A nanobody against ribosomal protein L35Ae

The surface that this nanobody covered on eukaryotic ribosomal protein L35Ae was a patch of beta strands, bordered by loops and a short stretch of helix. All the structures and binding outcomes here were computed, with no laboratory measurement of affinity behind them.

The target sequence: MATDRLYSKGRVLGYERAMRNQNPNTSLIQVEGVQTTKDAQFYLGKRIAYVYRAKREVNGSKIRVIWGRIARTHGTNGVVKARFRNNLPPKSFGASVRIVSSQGT

The starting nanobody: QVQLQESGGGLVQAGGSLRLSCAASGSIVRIDTAGWYRQAPGKQREFVAISYAKYTNYAGSVKGRFTISRDNAKNTVYLQMNSLEPEDTAVYYCNVLDRGNLYWGQGTQVTVSA

This is the structural model for those sequences.
């Protein structure tokens, strides 16, 4: 589906690490086209989706989604922390994620 | 605290190969995620390759031609680039995650002539 105007794109960088106690379901996301923390602030609170293809169909589709929400900015380079309903699998690192921009932004 | 130094860029003819290196120094403990990105003139920086543990992932445009690897003993990340095309011309940047901190290199120029 070529609907780039309905969402923004991000790239999964890895898990948030807090010493020995990782925060499950929290991943670092590079927002595409965003280079500063100020610009990243526009994405706070927005929904974010990791979309992947599974082997087994559910309701006629092999497409699965892990939903999350952008919670905070991280650092100074346009990176954000996103909390997902389920931990992203490590194979998702480097994959695209979709950030919903339903308000026309 | 962690410094990244890219090297191995240069001018190469189409069809040729280059191997980029990204050496991490300073107070680095472990490279968790390592990646390569590139930016051509007038374009946004784009994903090329990423490595995490035994997992790797590539942009579709370079899959099969580029290989990311690492030498953890040397704290160095590599990008082997084969079958280079003029469209691969860009500044290539590496990044690493170490203990949740993201570090970027300054970039190395790759130019592929027809």
């Amino acid at each position: 589906m070529a609907t780039d105007r309905l969402y923004s794109k991000g790239r999964v960088l890895g898990y948030e690490r807090a010493m020995r106690n990782q925060n499950p379901n929290t991943s670092l996301i590079q927002v595409e086209g965003v280079q500063t923390t100020k610009d990243a602030q526009f994405y706070l609170g927005k929904r974010i989706a990791y979309v992947y293809r599974a082997k087994r169909e559910v309701n006629g589709s092999k497409i699965r989604v892990i939903w999350g929400r952008i919670a905070r900015t991280h650092g100074t380079n346009g990176v954000v922390k996103a909390r997902f309903r389920n931990n992203l699998p490590p194979k998702s690192f480097g994959a695209s994620v979709r950030i919903v921009s339903s308000q026309g932004t | 605290q962690v410094q990244l130094q890219e090297s191995g860029g240069g001018l190469v003819q189409a069809g040729g190969s280059l191997r980029l290196s990204c050496a991490a120094s300073g107070s680095i403990v472990r490279i968790d995620t390592a990646g390569w990105y590139r930016q051509a003139p007038g374009k946004q920086r784009e994903f090329v390759a990423i490595s995490y543990a035994k997992y790797t992932n590539y942009a579709g445009s370079v899959k099969g031609r580029f290989t990311i690897s690492r030498d953890n003993a040397k704290n160095t990340v590599y990008l082997q680039m084969n079958s280079l095309e003029p469209e691969d011309t860009a500044v290539y940047y590496c990044n690493v995650l170490d203990r949740g901190n993201l570090y970027w290199g300054q970039g190395t120029q790759v130019t592929v002539s027809a």

Numbering runs sequentially along each chain, not by an antibody scheme. At the outset, the binder's CDR1 reached target Leu13, its CDR2 lay over target Pro90, Lys91, Phe93 and Gly94, and its CDR3 met target Leu28 and His74. Each trial was built on the best design so far, the parent sequence, and compared with it. Every swap was in the binder.

Trial 1 changed leucine 97 to methionine, arginine 99 to methionine and glycine 100 to phenylalanine, all in CDR3. The variant was predicted to bind far worse, and the model could not place it reliably. In the parent, Leu97 had rested on target Leu28, Arg99 had grazed target Arg17, and the Gly100 backbone had hydrogen-bonded to target His74. A ring in place of glycine may have crowded the loop, but no swap could be blamed individually.

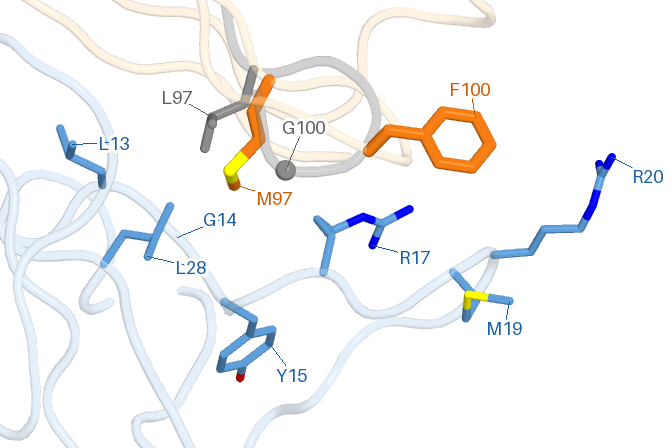
Leucine 97 to methionine and glycine 100 to phenylalanine near target Leu13, Arg17 and Leu28, with old side chains gray, new ones orange and target residues blue. In every panel, a dashed line is a polar contact in that particular model; the text goes by what most predictions agree on, which may be fewer bonds.

Trial 2 changed tyrosine 52 to aspartate, arginine 99 to isoleucine and glycine 100 to leucine. By the score it was far inferior, with no dependable pose. The binder's Tyr52, in CDR2, had lain against target Pro90 and Phe93. A short, charged aspartate would be a poor partner for those nonpolar rings, although the CDR3 swaps could also have been responsible.

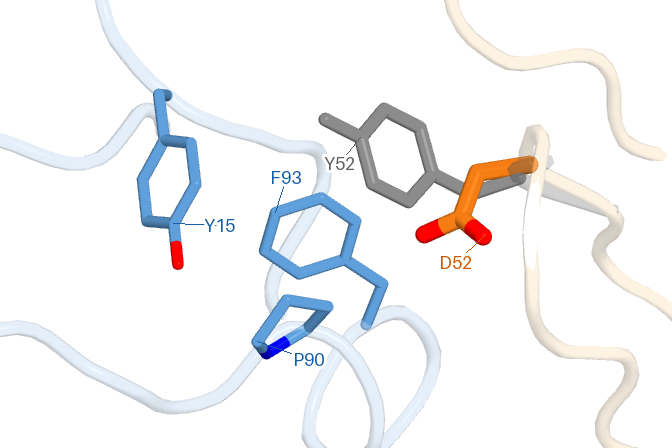
Tyrosine 52 to aspartate, overlaid beside target Tyr15, Pro90 and Phe93.

Trial 3 changed tyrosine 52 to asparagine, leucine 97 to valine and arginine 99 to tryptophan. Predicted binding was worse, and the pose was again uncertain. Asparagine removed the ring that had faced target Phe93, and valine shortened the side chain that had reached target Leu28, so lost nonpolar contact was a plausible cause. The starting design remained the parent.

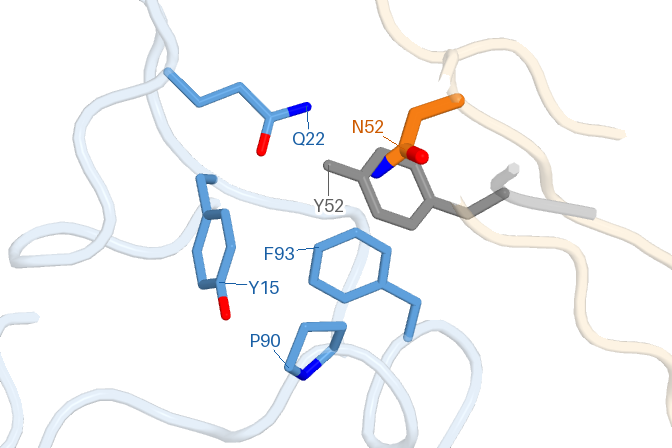
Tyrosine 52 to asparagine, with target Tyr15, Gln22, Pro90 and Phe93.

Trial 4 changed threonine 33 to asparagine, glycine 100 to serine and asparagine 101 to aspartate. This design was predicted to bind better and became the parent sequence. Binder position 101 had made no lasting contact; as aspartate it lay against target Gly75 and Asn77 and hydrogen-bonded to target Thr76, backbone included, and Asn77. A carboxylate is well suited to a loop that offers several hydrogen-bond donors. Positions 33 and 100 gave up their bonds to target Leu13 and His74. The pose also shifted, bringing binder Asp32, Tyr37 and Leu102 onto target Arg17, Arg11 and Leu13, respectively, and taking binder Tyr55 off target Lys91. Asp101 was the likeliest contributor, but it was not tested alone.

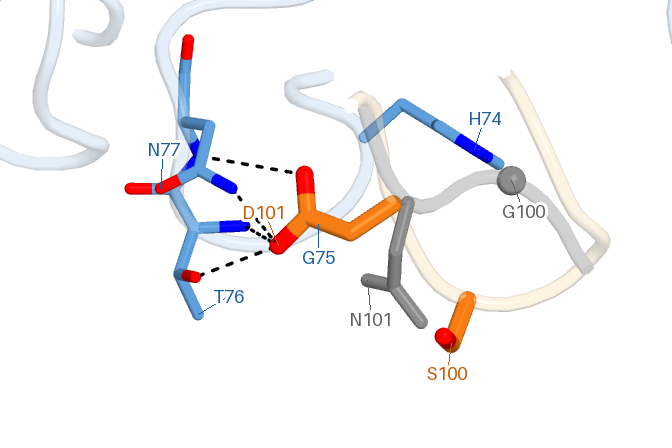
Asparagine 101 to aspartate and glycine 100 to serine, overlaid beside target His74, Gly75, Thr76 and Asn77.

Trial 5 changed isoleucine 28 to aspartate, in CDR1. The result was inferior by the score and was set aside. Neither side chain held a contact with the target. The framework's Tyr37 came away from target Arg11, but the contacts did not explain how the swap led to that.

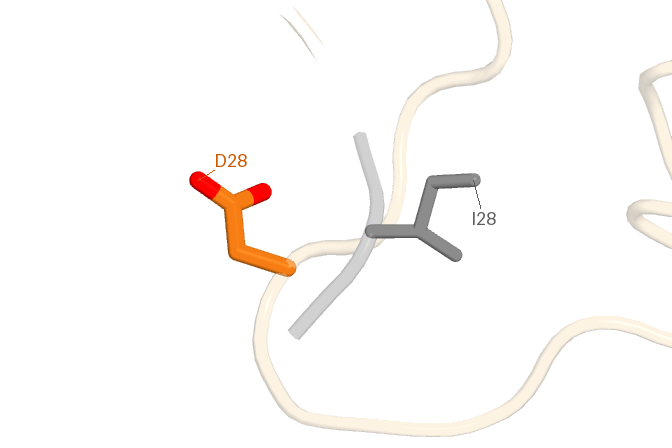
Isoleucine 28 to aspartate in overlay, with no target residue near enough to draw.

Trial 6 changed tyrosine 52 to leucine, tyrosine 55 to arginine and leucine 97 to valine. It was predicted to bind far worse and found no credible placement. In the parent, Tyr52 had covered target Gly14, Tyr15 and Phe93, Tyr55 had covered target Pro90 and Phe93, and Leu97 had spanned target Leu13 and Leu28. Three largely nonpolar contacts were thus disturbed at once.

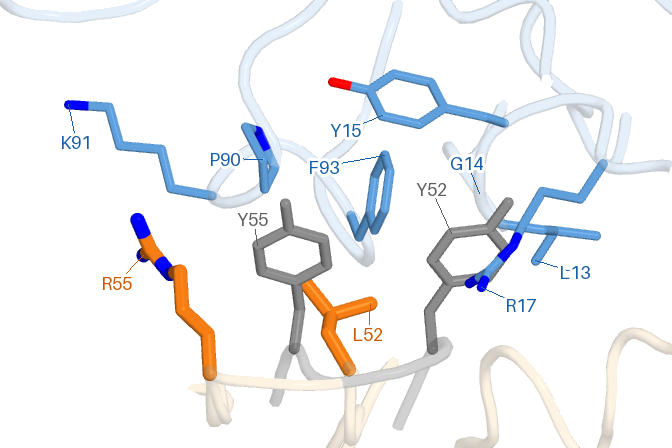
Tyrosine 52 to leucine and tyrosine 55 to arginine, near target Tyr15, Pro90, Lys91 and Phe93.

Trial 7 changed tyrosine 55 to aspartate, leucine 97 to isoleucine and aspartate 101 to methionine. The score put it far below the parent, and its pose was unresolved. Methionine could not reproduce the side-chain hydrogen bonds from binder Asp101 to target Thr76 and Asn77. That was a likely cost, though it could not be separated from the changes facing target Phe93 and Leu28.

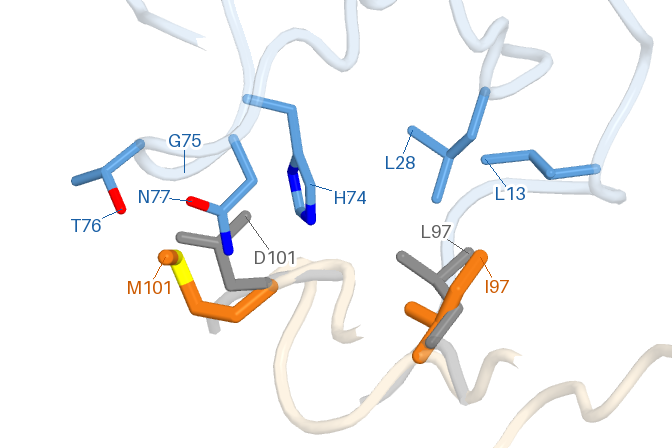
Aspartate 101 to methionine and leucine 97 to isoleucine, overlaid near target Leu13, Leu28, Thr76 and Asn77.

Trial 8 changed asparagine 57 to tryptophan, in CDR2. This single swap gave far worse predicted binding and left no trustworthy pose. The binder's Asn57 had hydrogen-bonded to the backbone of target Phe93. The site apparently called for a small polar group close to the main chain, a role that a bulky indole could not fill.

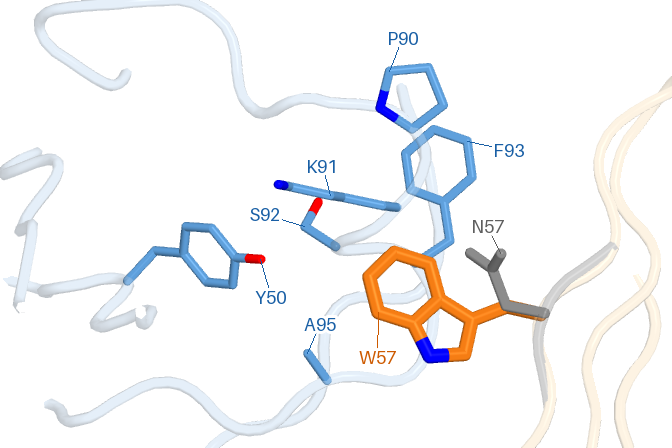
Asparagine 57 to tryptophan, overlaid near target Pro90, Lys91, Ser92 and Phe93.

Trial 9 changed tyrosine 55 to arginine, alone this time. It was far inferior by the score, and the binder could not be positioned with confidence. The tyrosine had rested on target Pro90 and Phe93. Arginine brought a long, positive side chain into the neighborhood of target Lys91, so repulsion or poor fit may have been at work. This swap alone would have been enough to account for trial 6.

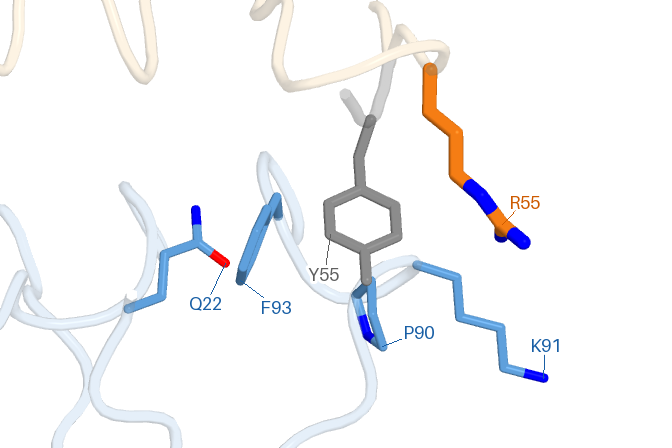
Tyrosine 55 to arginine, with target Gln22, Pro90, Lys91 and Phe93.

Trial 10 changed valine 29 to alanine, arginine 30 to aspartate and aspartate 32 to tyrosine, all in CDR1. Predicted to bind better, it took over as the parent sequence. The binder's Arg30 had sat close to target Arg17, positive against positive, and aspartate removed that pairing without yet forming a stable contact. Tyr32 gave up the salt bridge that Asp32 had made with target Arg17 but still lay against it, as aromatic rings often do with arginine. Position 29 touched nothing consistently. Relief of repulsion was a reasonable, unisolated explanation.

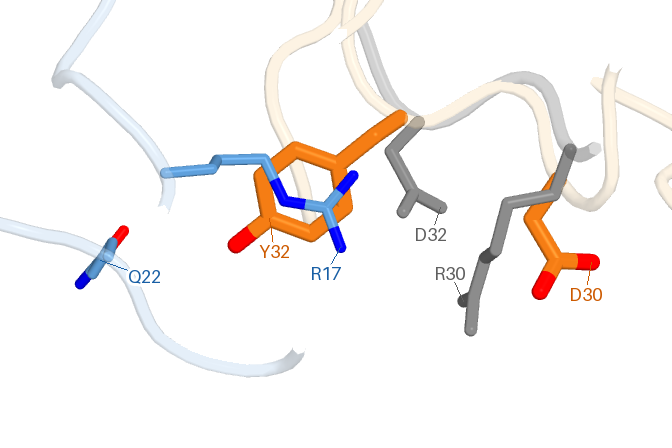
Aspartate 32 to tyrosine and arginine 30 to aspartate, beside target Arg17 and Gln22.

Trial 11 changed isoleucine 28 to aspartate on this newer parent. It was superior by the score and was carried forward. Position 28 still had no direct contact. Elsewhere, binder Arg99 settled against target Arg17 and Ala18, while binder Ile50 left target Gly94 and binder Asp101 stopped packing against target Asn77. The same swap had been unfavorable in trial 5, so its effect depended on the rest of CDR1, perhaps through the shape of the loop.

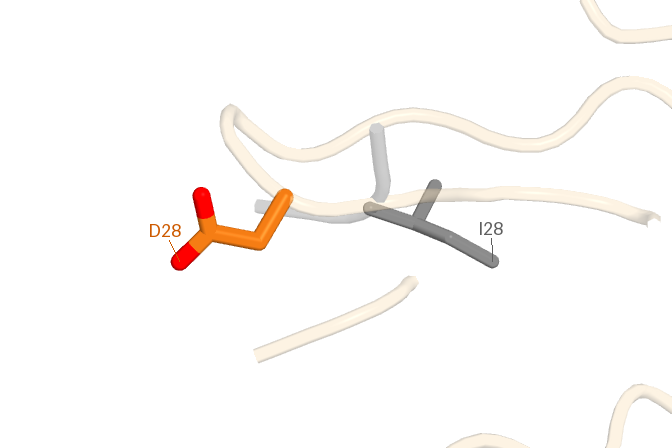
Isoleucine 28 to aspartate, with no target residue within drawing range.

Trial 12 changed asparagine 57 to phenylalanine. The variant was predicted to bind worse and was dropped. The new ring did lie against target Pro90, Lys91 and Phe93, but the asparagine had hydrogen-bonded to the backbones of target Pro90 and Phe93 while also touching Lys91. Together with trial 8, this suggested that added bulk could not make up for those bonds.

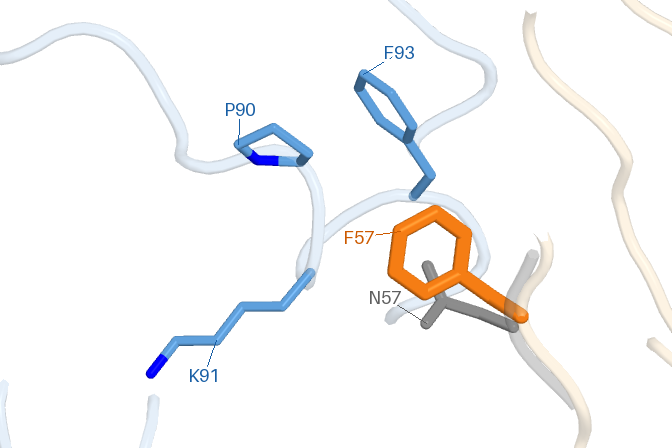
Asparagine 57 to phenylalanine, with target Pro90, Lys91 and Phe93.

Trial 13 changed tyrosine 32 to glycine, leucine 97 to phenylalanine and leucine 102 to tyrosine. It proved far inferior by the score, without a convincing pose. Glycine removed the ring that had met target Arg17. The two leucines had fitted against target Leu13, Leu28 and Val79, with the backbone of binder Leu102 bonded to target Asn77, and two larger rings may have overfilled that space.

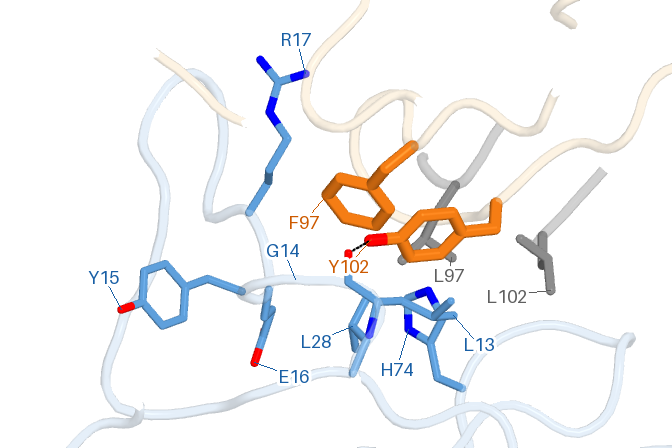
Leucine 102 to tyrosine and leucine 97 to phenylalanine, near target Leu13, Arg17, Leu28 and His74.

Trial 14 changed tyrosine 52 to leucine, serine 100 to glycine and leucine 102 to serine. Far worse binding was predicted, and no firm placement emerged. The binder's Tyr52 had by now added a hydrogen bond to target Gln22, which leucine could not supply. Serine at 102 also offered little to target Leu13 and Val79. Either loss seemed more likely to matter than that of Ser100, which had only brushed the target.

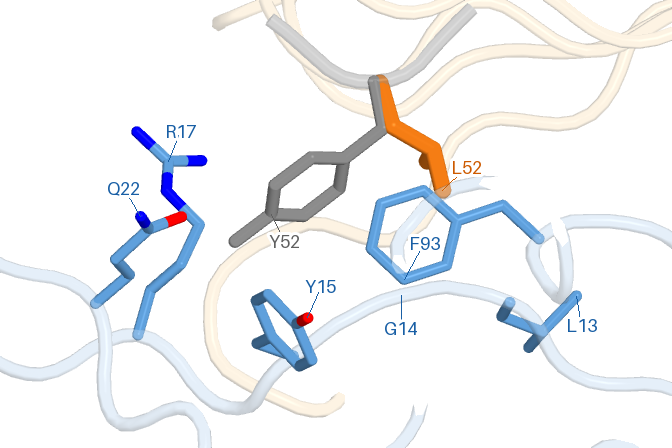
Tyrosine 52 to leucine, overlaid near target Gly14, Tyr15, Gln22 and Phe93.

Trial 15 changed alanine 53 to leucine, serine 100 to glycine and aspartate 101 to asparagine. This one was also predicted to bind far worse. Leu53 only skimmed target Arg17 and Gln22. Gly100 regained its backbone bond to target His74, but binder Asp98 lost its own, and binder Leu97 and Arg99 slipped off target Leu13 and Arg17, despite small gains in CDR2. Asn101 made none of the aspartate's hydrogen bonds to target Thr76 and Asn77. As asparagine is nearly the same size, this hinted that the carboxylate itself mattered.

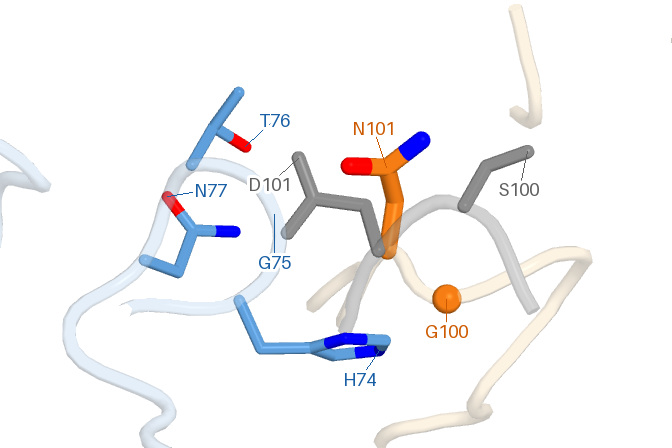
Aspartate 101 to asparagine and serine 100 to glycine, with target His74, Gly75, Thr76 and Asn77.

Trial 16 changed alanine 34 to serine, tyrosine 55 to aspartate and tyrosine 58 to glutamine. The design was superior by the score and was kept. Positions 34 and 58 had no persistent contact before or after, and Asp55 touched target Pro90 and Phe93 as the tyrosine had. Binder Ile50 regained target Gly94, while binder Arg99 lost target Met19. Position 55 evidently did not need a ring. A negative charge near target Lys91 might have helped, but the contacts did not clearly explain the gain.

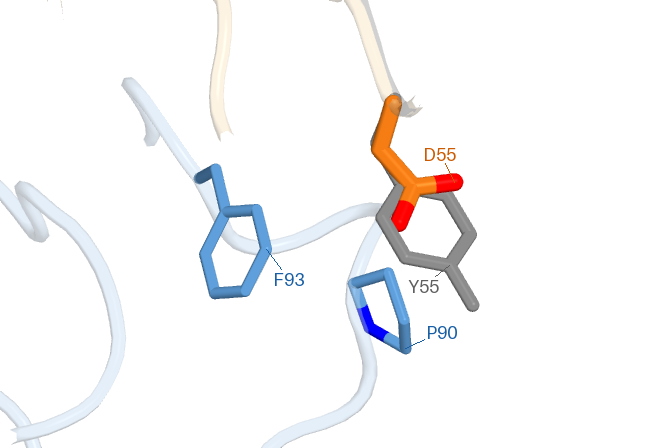
Tyrosine 55 to aspartate, beside target Pro90 and Phe93.

That design was the best overall, combining the swaps of trials 4, 10, 11 and 16. It was predicted to bind far better than the start, with a confidently modelled interface. In it, binder Asp30 formed a salt bridge with target Arg17, and binder Asn33 hydrogen-bonded to the backbone of target Leu13.

The final sequence: QVQLQESGGGLVQAGGSLRLSCAASGSDADIYNSGWYRQAPGKQREFVAISYAKDTNQAGSVKGRFTISRDNAKNTVYLQMNSLEPEDTAVYYCNVLDRSDLYWGQGTQVTVSA

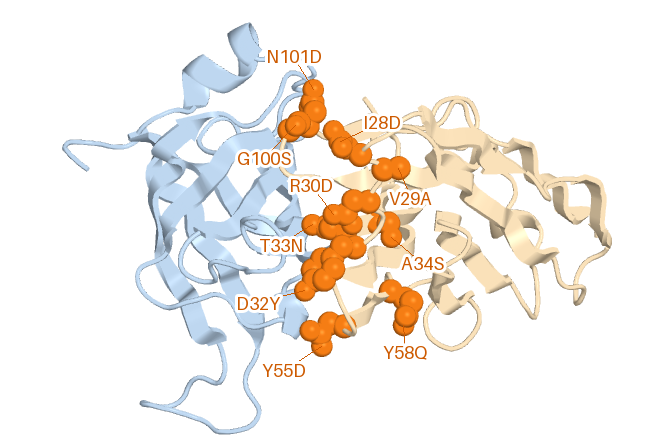
The whole final complex, with the target pale blue, the binder pale orange and side chains that differ from the start as orange spheres.

So what did this target want? The predictions favored small polar side chains at two binder positions: asparagine at 57, bonded to the backbone of target Pro90 and Phe93, and aspartate at 101, bonded to target Thr76 and Asn77. They favored a tyrosine at 52 over target Gly14, Tyr15 and Phe93, and leucines at 97 and 102 against target Leu13, Leu28 and Val79. Facing target Arg17, they favored an acid at 30 together with a ring at 32. Beyond these, binder Tyr37, Phe47 and Ile50 covered target Arg11 and Gly94 and were never varied.

The clearest things to avoid, each tested alone, were an aromatic ring at 57 and arginine at 55, where tyrosine and aspartate were both accommodated. The predictions also went against every variant that replaced Tyr52, Leu97, Asp101 or Leu102, or put a large hydrophobic residue at 100, although those swaps always came with others.